Reshaping a minibinder for the antitoxin HigA-2

The starting design is an 85-residue minibinder, modelled with its first two helices lying against a largely helical stretch of the bacterial antitoxin HigA-2.

Target: MTRKKRNSRILQEVHEMASDLHRIGLIDKRRMREFDALCHLDVHEMPPQKIKSLRQQARVSQAVFAALLNTSVSTVQKWEIGDKKPSGPSLKLLNLIERKGLEAVL

Starting design: SRRATIQLILRIMMRILRLLKNEPPDSEGMNAMRFNVAQFDGFPEVKSQIDLFQTVIDDKDNGEYEAFEKSADELHAMIEEKMAQ

Co-folded model of the target and the binder:
């Protein structure tokens, strides 16, 4: 096992401990969000207009955007009109693009 | 209740301590553990444990392995003692 994989497990344990503190009211929602960020778990939903904006700011077509995200053009089209919500790996990649730009997924 | 909260804090400290001893984190994991312990500042009942915990983390961070083993063992004993009260 690599150090990176072991560190992810430790961050997950720390996040679970913080969740326990939040459940009993010791830390508030703002503090819990800080733990989400610290443990690399601050992934938020991405509304259709924001997804379209990210693609347009990167100056790529839906087809190129789909290829970069390892998904179909149909999926990107559905995201941008709100017929489908990104989830799992796609949502994480979109959040990464928002924070660091398209270069982070190249 | 306050007593139940103190017991939870002590159990969390013990979990973090075991992580430090068995599967030591890199600096990112150390920062996360330090941030978790920092949330206990409002509990003077466990101040001795919190203060020693920060020493344990510092000893580990600085590569002071003999100091780390001693402070970790002391912290373990102090947490167990407090949990028994």
């Amino acid at each position: 096992m690599t150090r990176k994989k072991r560190n992810s497990r430790i961050l997950q344990e720390v996040h679970e401990m913080a969740s326990d503190l939040h459940r009993i009211g010791l830390i508030d929602k703002r503090r819990m969000r800080e733990f989400d960020a610290l443990c690399h778990l601050d992934v938020h939903e991405m509304p259709p207009q924001k997804i379209k904006s990210l693609r347009q700011q990167a100056r790529v077509s839906q087809a190129v955007f789909a290829a970069l995200l390892n998904t179909s053009v149909s999926t990107v089209q559905k995201w941008e009109i709100g017929d489908k919500k990104p989830s799992g790996p796609s949502l994480k990649l979109l959040n990464l693009i928002e924070r660091k730009g398209l270069e982070a997924v190249l | 209740s306050r007593r139940a909260t103190i017991q939870l804090i002590l159990r969390i400290m013990m979990r973090i301590l075991r992580l430090l001893k068995n599967e030591p984190p890199d600096s990112e994991g150390m920062n996360a553990m330090r941030f978790n312990v920092a949330q206990f500042d409002g509990f003077p009942e466990v101040k001795s444990q919190i203060d020693l915990f920060q020493t344990v983390i510092d000893d580990k961070d600085n590569g002071e392995y003999e100091a780390f083993e001693k402070s970790a063992d002391e912290l373990h004993a102090m947490i167990e003692e407090k949990m028994a009260q």

Binder helix 1 meets target Glu13, Met17, Leu21, Ile24 and Leu26, while helix 2 reaches Val14, Leu21, Arg31, Phe35 and Leu38, among others. Every structure and effect on binding here comes from computation, not experiment. Swaps are always in the binder, and each round starts from the running best.

Q: Binder Leu8 touches target Ile24, Arg15 pairs with target Glu13, Asp26 grazes target Asn7, and Gln39 hydrogen-bonds to target Arg31. What does L8S/R15H/D26N/Q39W do to predicted affinity?

A: It lowers it sharply. No reliable bound arrangement emerges. Lost hydrophobic contact, a lost salt bridge or tryptophan's bulk could each contribute.

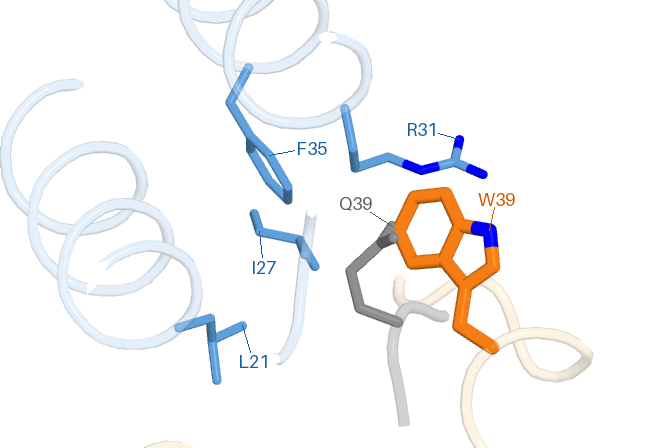
Q39W overlaid on the earlier pose, with the old side chain gray, the new one orange, and target Leu21, Ile27, Arg31 and Phe35 blue. The close-ups each come from a single predicted structure, whose polar contacts are dashed; the discussion ignores those that don't recur across predictions.

Q: Binder Ile12 rests against target Met17 and Leu21. Following I12V, how does predicted binding compare with the running best?

A: It is worse, and the placement becomes uncertain. Valine is one carbon shorter and may leave this hydrophobic contact underfilled.

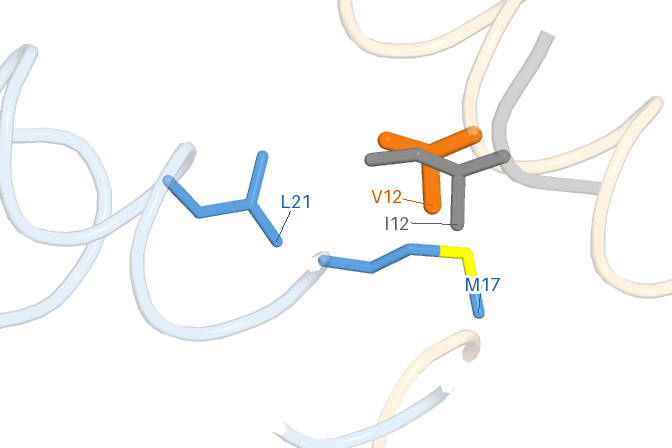
I12V beside target Met17 and Leu21.

Q: Binder Arg15 forms a salt bridge with target Glu13 and leans on Met17. What does R15L do to modelled binding?

A: It impairs it severely, leaving no dependable pose. Leucine could suit methionine but cannot pair with glutamate, so the charge probably matters.

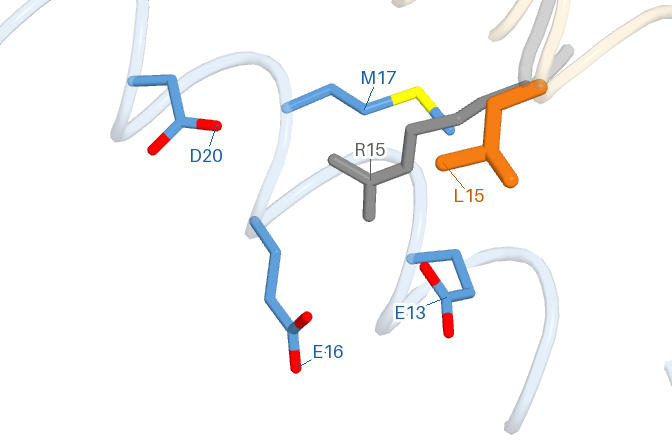
R15L overlaid on the earlier pose, near target Glu13, Glu16, Met17 and Asp20.

Q: Besides the contacts of binder Arg15 and Asp26, Glu28 hydrogen-bonds to target Asn7 and His40, and binder Phe35 touches target Arg31, Glu34, Phe35 and Leu38. Could R15S/D26P/E28D/F35V cost some predicted grip?

A: Yes, a great deal. The complex cannot be modelled with confidence. Three contacting side chains shrink together, so none can be singled out.

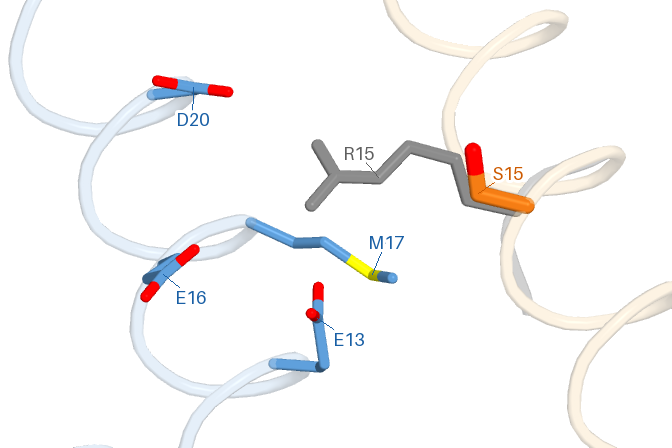
R15S overlaid on the earlier pose, near target Glu13, Glu16, Met17 and Asp20.

Q: Binder Asn31, in helix 2, only brushes target Leu38. Is N31E likely to make the binder stickier?

A: Yes, it is predicted to be stickier and becomes the running best. Binder Glu31 settles against target Leu38, and binder Asn36 gains contact with target Val14. Since leucine is uncharged, the longer side chain may matter more than its charge.

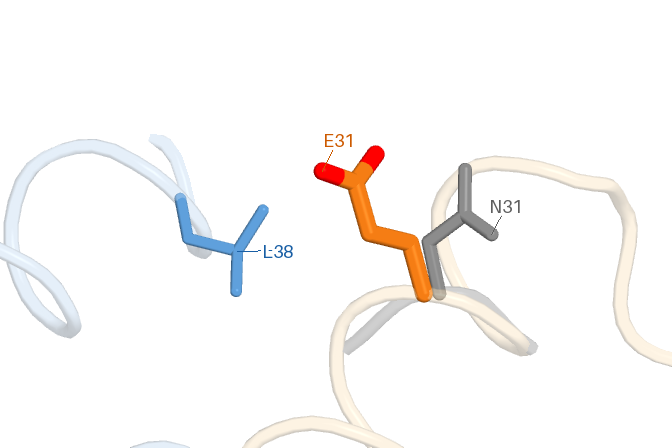
N31E beside target Leu38.

Q: Binder Gln39 lies against target Ile27, Arg31 and Phe35, hydrogen-bonding to the arginine. How does Q39M compare with the running best in predicted affinity?

A: It falls far short, with no trustworthy pose. Methionine is similar in size but lacks the amide, which suggests that the hydrogen bond is important.

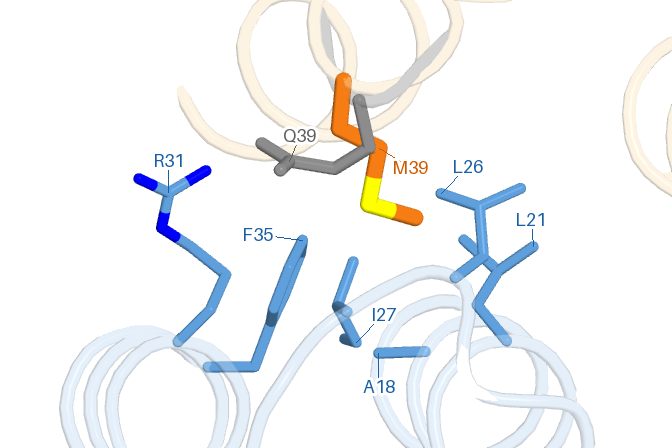
Q39M overlaid on the earlier pose, near target Leu21, Ile27, Arg31 and Phe35.

Q: Binder Phe40, in helix 2, contacts target Leu21. What does F40V do to computed affinity?

A: It drops steeply, and the binder finds no convincing placement. In this design, the interface may depend on the ring's large hydrophobic surface.

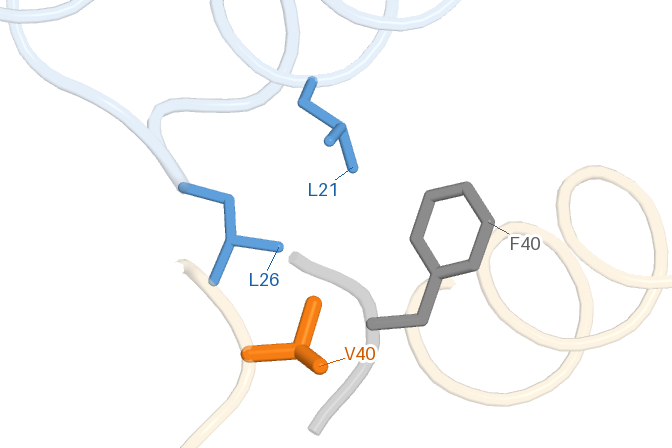
F40V near target Leu21 and Leu26.

Q: Binder Leu8 touches target Asp20 and Ile24, and Ile12 touches target Met17 and Leu21. Binder Phe35 covers target Phe35 and its neighbours, while Asn36 hydrogen-bonds to the backbone of target Val14. Following L8R/I12R/F35E/N36Q, how does predicted binding compare?

A: It is far worse. The pose shifts, with binder Arg8 pairing with target Asp20 but approaching the like-charged Arg23, and binder Arg12 bridging target Glu13, Glu16 and Asp20. Binder Glu35 meets target Pro89 instead of its old partners, and binder Gln36 keeps only target Phe35. The new salt bridges apparently cannot replace the lost hydrophobic fit.

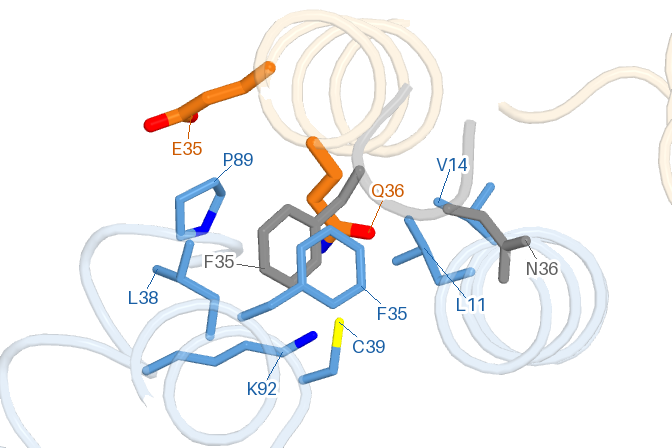
N36Q and F35E, with the old binder overlaid on the new pose, near target Val14, Phe35, Leu38 and Pro89.

Q: Binder Ile16, in helix 1, sits against target Met17. What does I16V do to predicted binding?

A: It impairs it greatly. Binder Val16 touches target Glu13 and Met17, but binder Ile9 loses target Leu26, binder Ile12 loses target Leu21, and binder Arg15 trades target Glu16 for Asp20. The cost may lie in this wider rearrangement of helix 1.

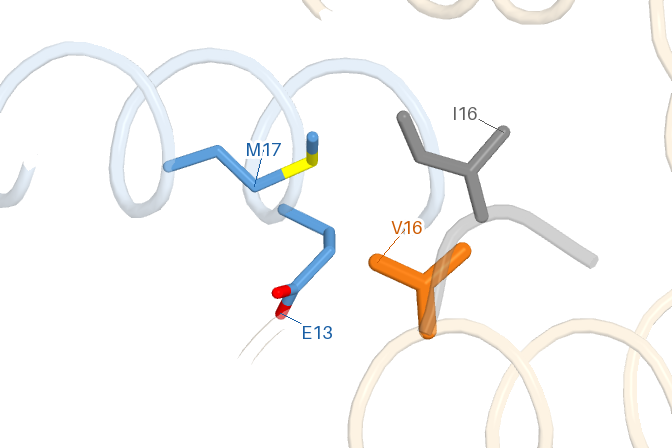
I16V beside target Glu13 and Met17.

Q: Binder Arg15 pairs with target Glu13 and Glu16, and Leu19 touches target Glu13. Binder Glu28 bonds to target Asn7 and His40, and binder Phe35 spans target Arg31, Glu34, Phe35 and Leu38. Could R15Y/L19F/E28W/F35N loosen the modelled grip?

A: Yes, drastically, and no clear pose remains. Losing the arginine's charge again is a plausible cause, though the other swaps may share the blame.

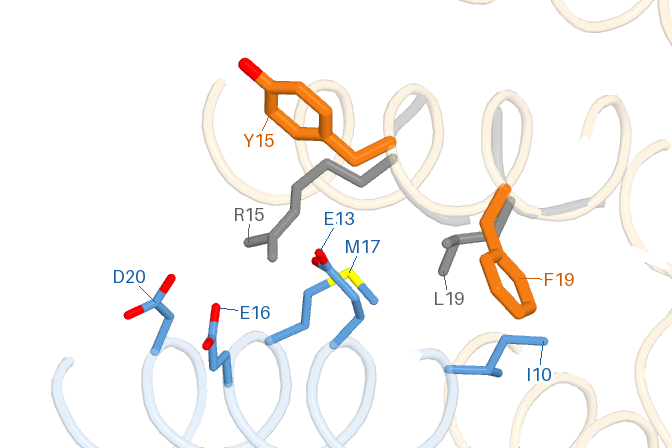
R15Y and L19F overlaid on the earlier pose, near target Ile10, Glu13, Glu16 and Met17.

Q: Binder Phe40 still rests on target Leu21. Is F40L likely to make the binder stickier?

A: No, it is predicted to be much less sticky, with an unreliable placement. Leucine is larger than valine, yet it too seems a poor substitute for the ring in this design.

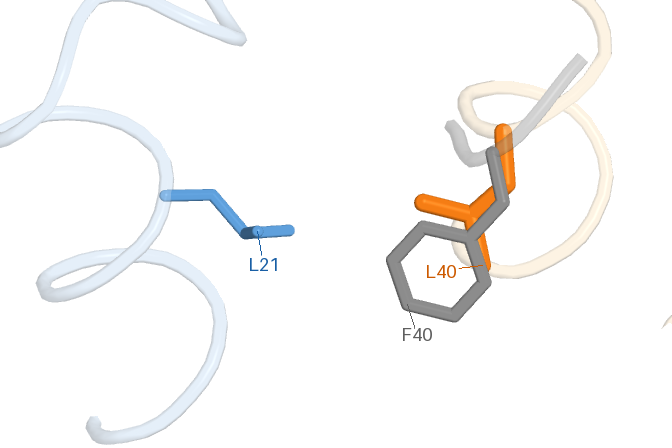
F40L beside target Leu21.

Q: Binder Asn36 touches target Val14 and Phe35 and hydrogen-bonds to the valine's backbone. How does N36L compare with the running best in predicted affinity?

A: It outperforms it and is carried forward. Binder Leu36 contacts target Val14, Met17, Ala18 and Phe35. Filling this nonpolar patch appears to outweigh losing both the backbone bond and the bond from binder Glu28 to target Asn7.

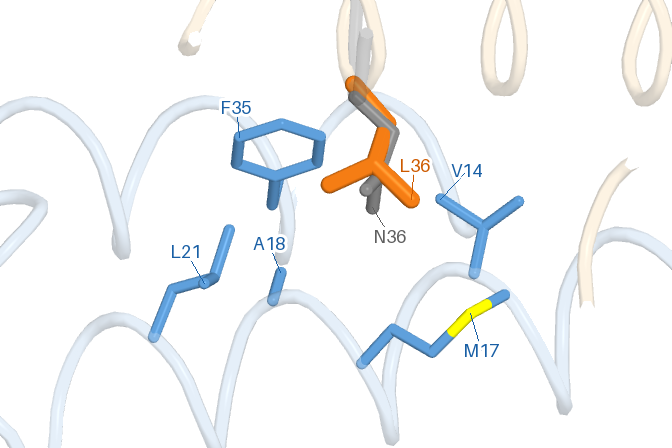
N36L among target Val14, Met17, Ala18, Leu21 and Phe35.

Q: Binder Gly29 skims target Ile10 and Leu11, binder Glu31 touches target Leu38, and binder Leu17 and Ser71 make no lasting target contact. What does L17I/G29D/E31F/S71T do to predicted affinity?

A: It raises it, and all four swaps join the running best. Binder Asp29 hydrogen-bonds to target Ser8 and touches Ile10, while binder Phe31 lies against target Leu38. Binder Ile17 and Thr71 stay off the interface. The added bond and the ring's fit with leucine are plausible contributors, but neither is isolated.

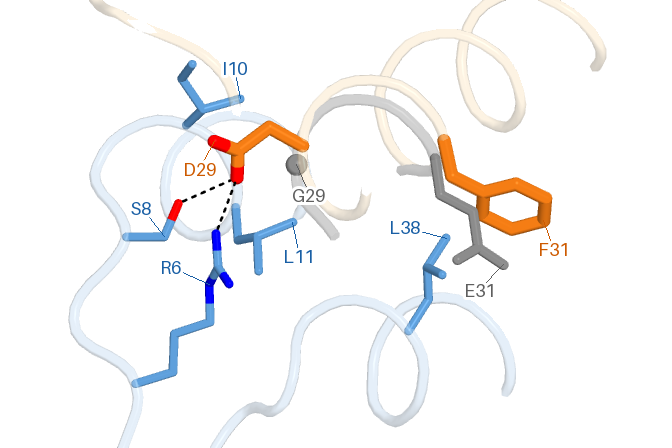
G29D and E31F near target Ser8, Ile10, Leu11 and Leu38.

Q: In the updated design, binder Ile16 still touches target Met17. Following I16V, how does predicted binding compare now?

A: It is comparable, and the running best stands. Binder Val16 keeps target Met17, and helix 1 holds its other contacts. The changes to helix 2 may now steady the pose enough to absorb a swap that was costly earlier.

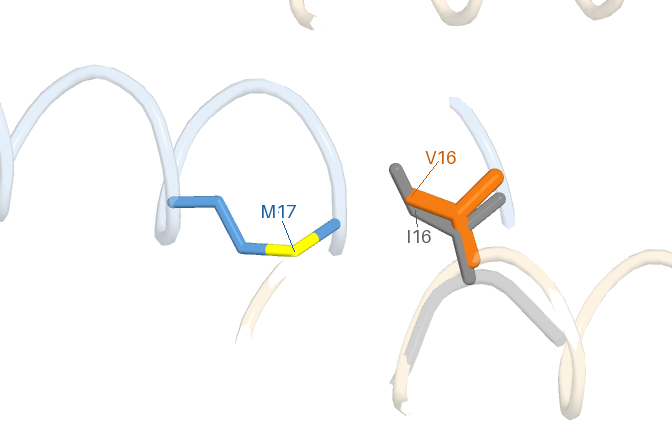
I16V beside target Met17.

Q: Binder Met33 touches target Ile10, Phe40 touches target Leu21, Phe43 touches target Leu26, and Ile79 lies off the interface. What does M33L/F40V/F43T/I79V do to modelled binding?

A: It leaves it about the same, so the swaps are not kept. Binder Leu33 reaches target Ile10 and Val14, and binder Val40 retains target Leu21, while binder Thr43 and Val79 have no stable target contact. Valine at 40 is tolerated here, perhaps because Leu33 compensates or the rest of the interface is now more secure.

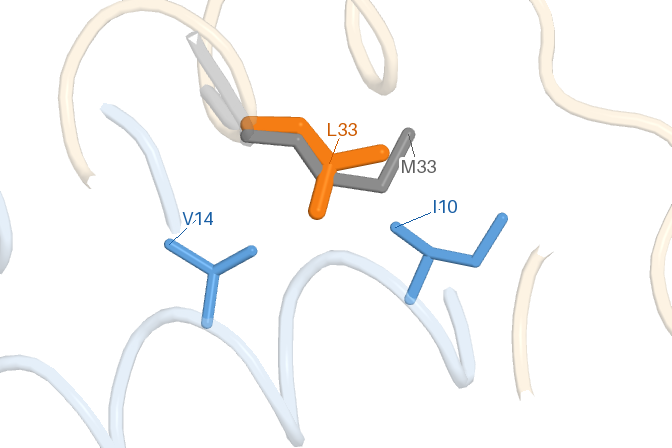
M33L, with the old binder overlaid on the new pose, near target Ile10 and Val14.

Q: Binder Asp41, in a loop, has no persistent contact with the target. Could D41E cost any predicted grip?

A: No, the grip stays about as before, and the swap is not kept. Binder Glu41 also makes no steady contact, so preserving the charge here probably changes little.

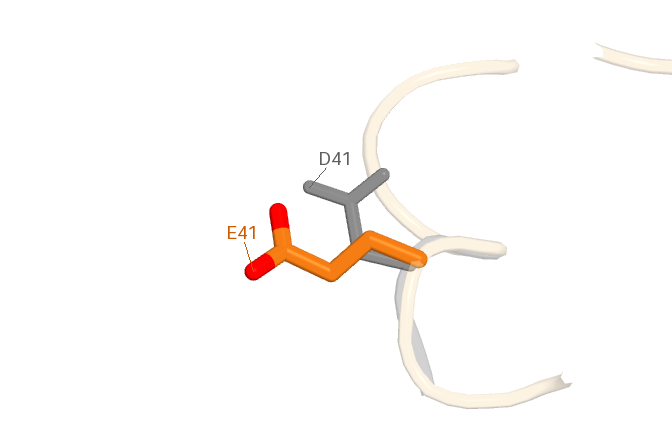
D41E, with the old binder overlaid on the new pose and no target residue close enough to draw.

The best design overall comes from round 13 and carries L17I/G29D/N31F/N36L/S71T. Its interface is confidently modelled, and it is predicted to bind far better than the start.

Final design: SRRATIQLILRIMMRIIRLLKNEPPDSEDMFAMRFLVAQFDGFPEVKSQIDLFQTVIDDKDNGEYEAFEKTADELHAMIEEKMAQ

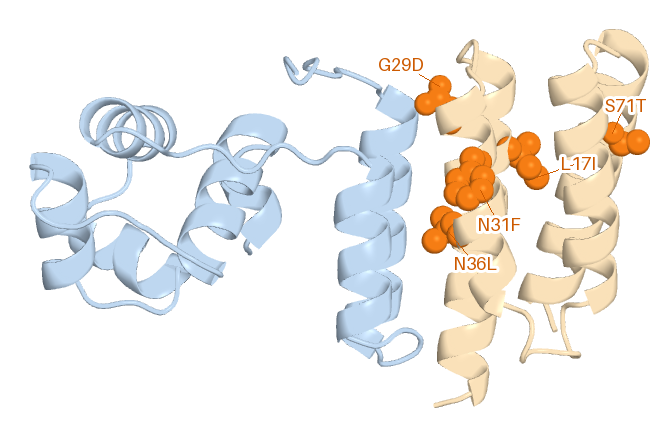
The final complex, with the target pale blue, the binder pale orange and side chains that differ from the start as orange spheres.

Against this target, the predictions favor a broad hydrophobic contact with specific polar partners around it. On binder helix 1, they favor Ile12 over target Met17 and Leu21, and a positively charged Arg15 beside target Glu13 and Glu16. On binder helix 2, they favor leucine at 36 in the patch around target Val14, a side chain at 31 large enough to meet target Leu38, and the amide of Gln39 for target Arg31. Binder Phe35 and Asp29 also belong to the favored interface, though neither was varied alone.

The predictions argue against removing the charge at binder position 15 or the amide at 39, and against trading hydrophobic contacts for charged ones, even where salt bridges result. Binder Ile16 and Phe40 are the safer choices at their positions, since smaller side chains were tolerated only after helix 2 had gained contacts.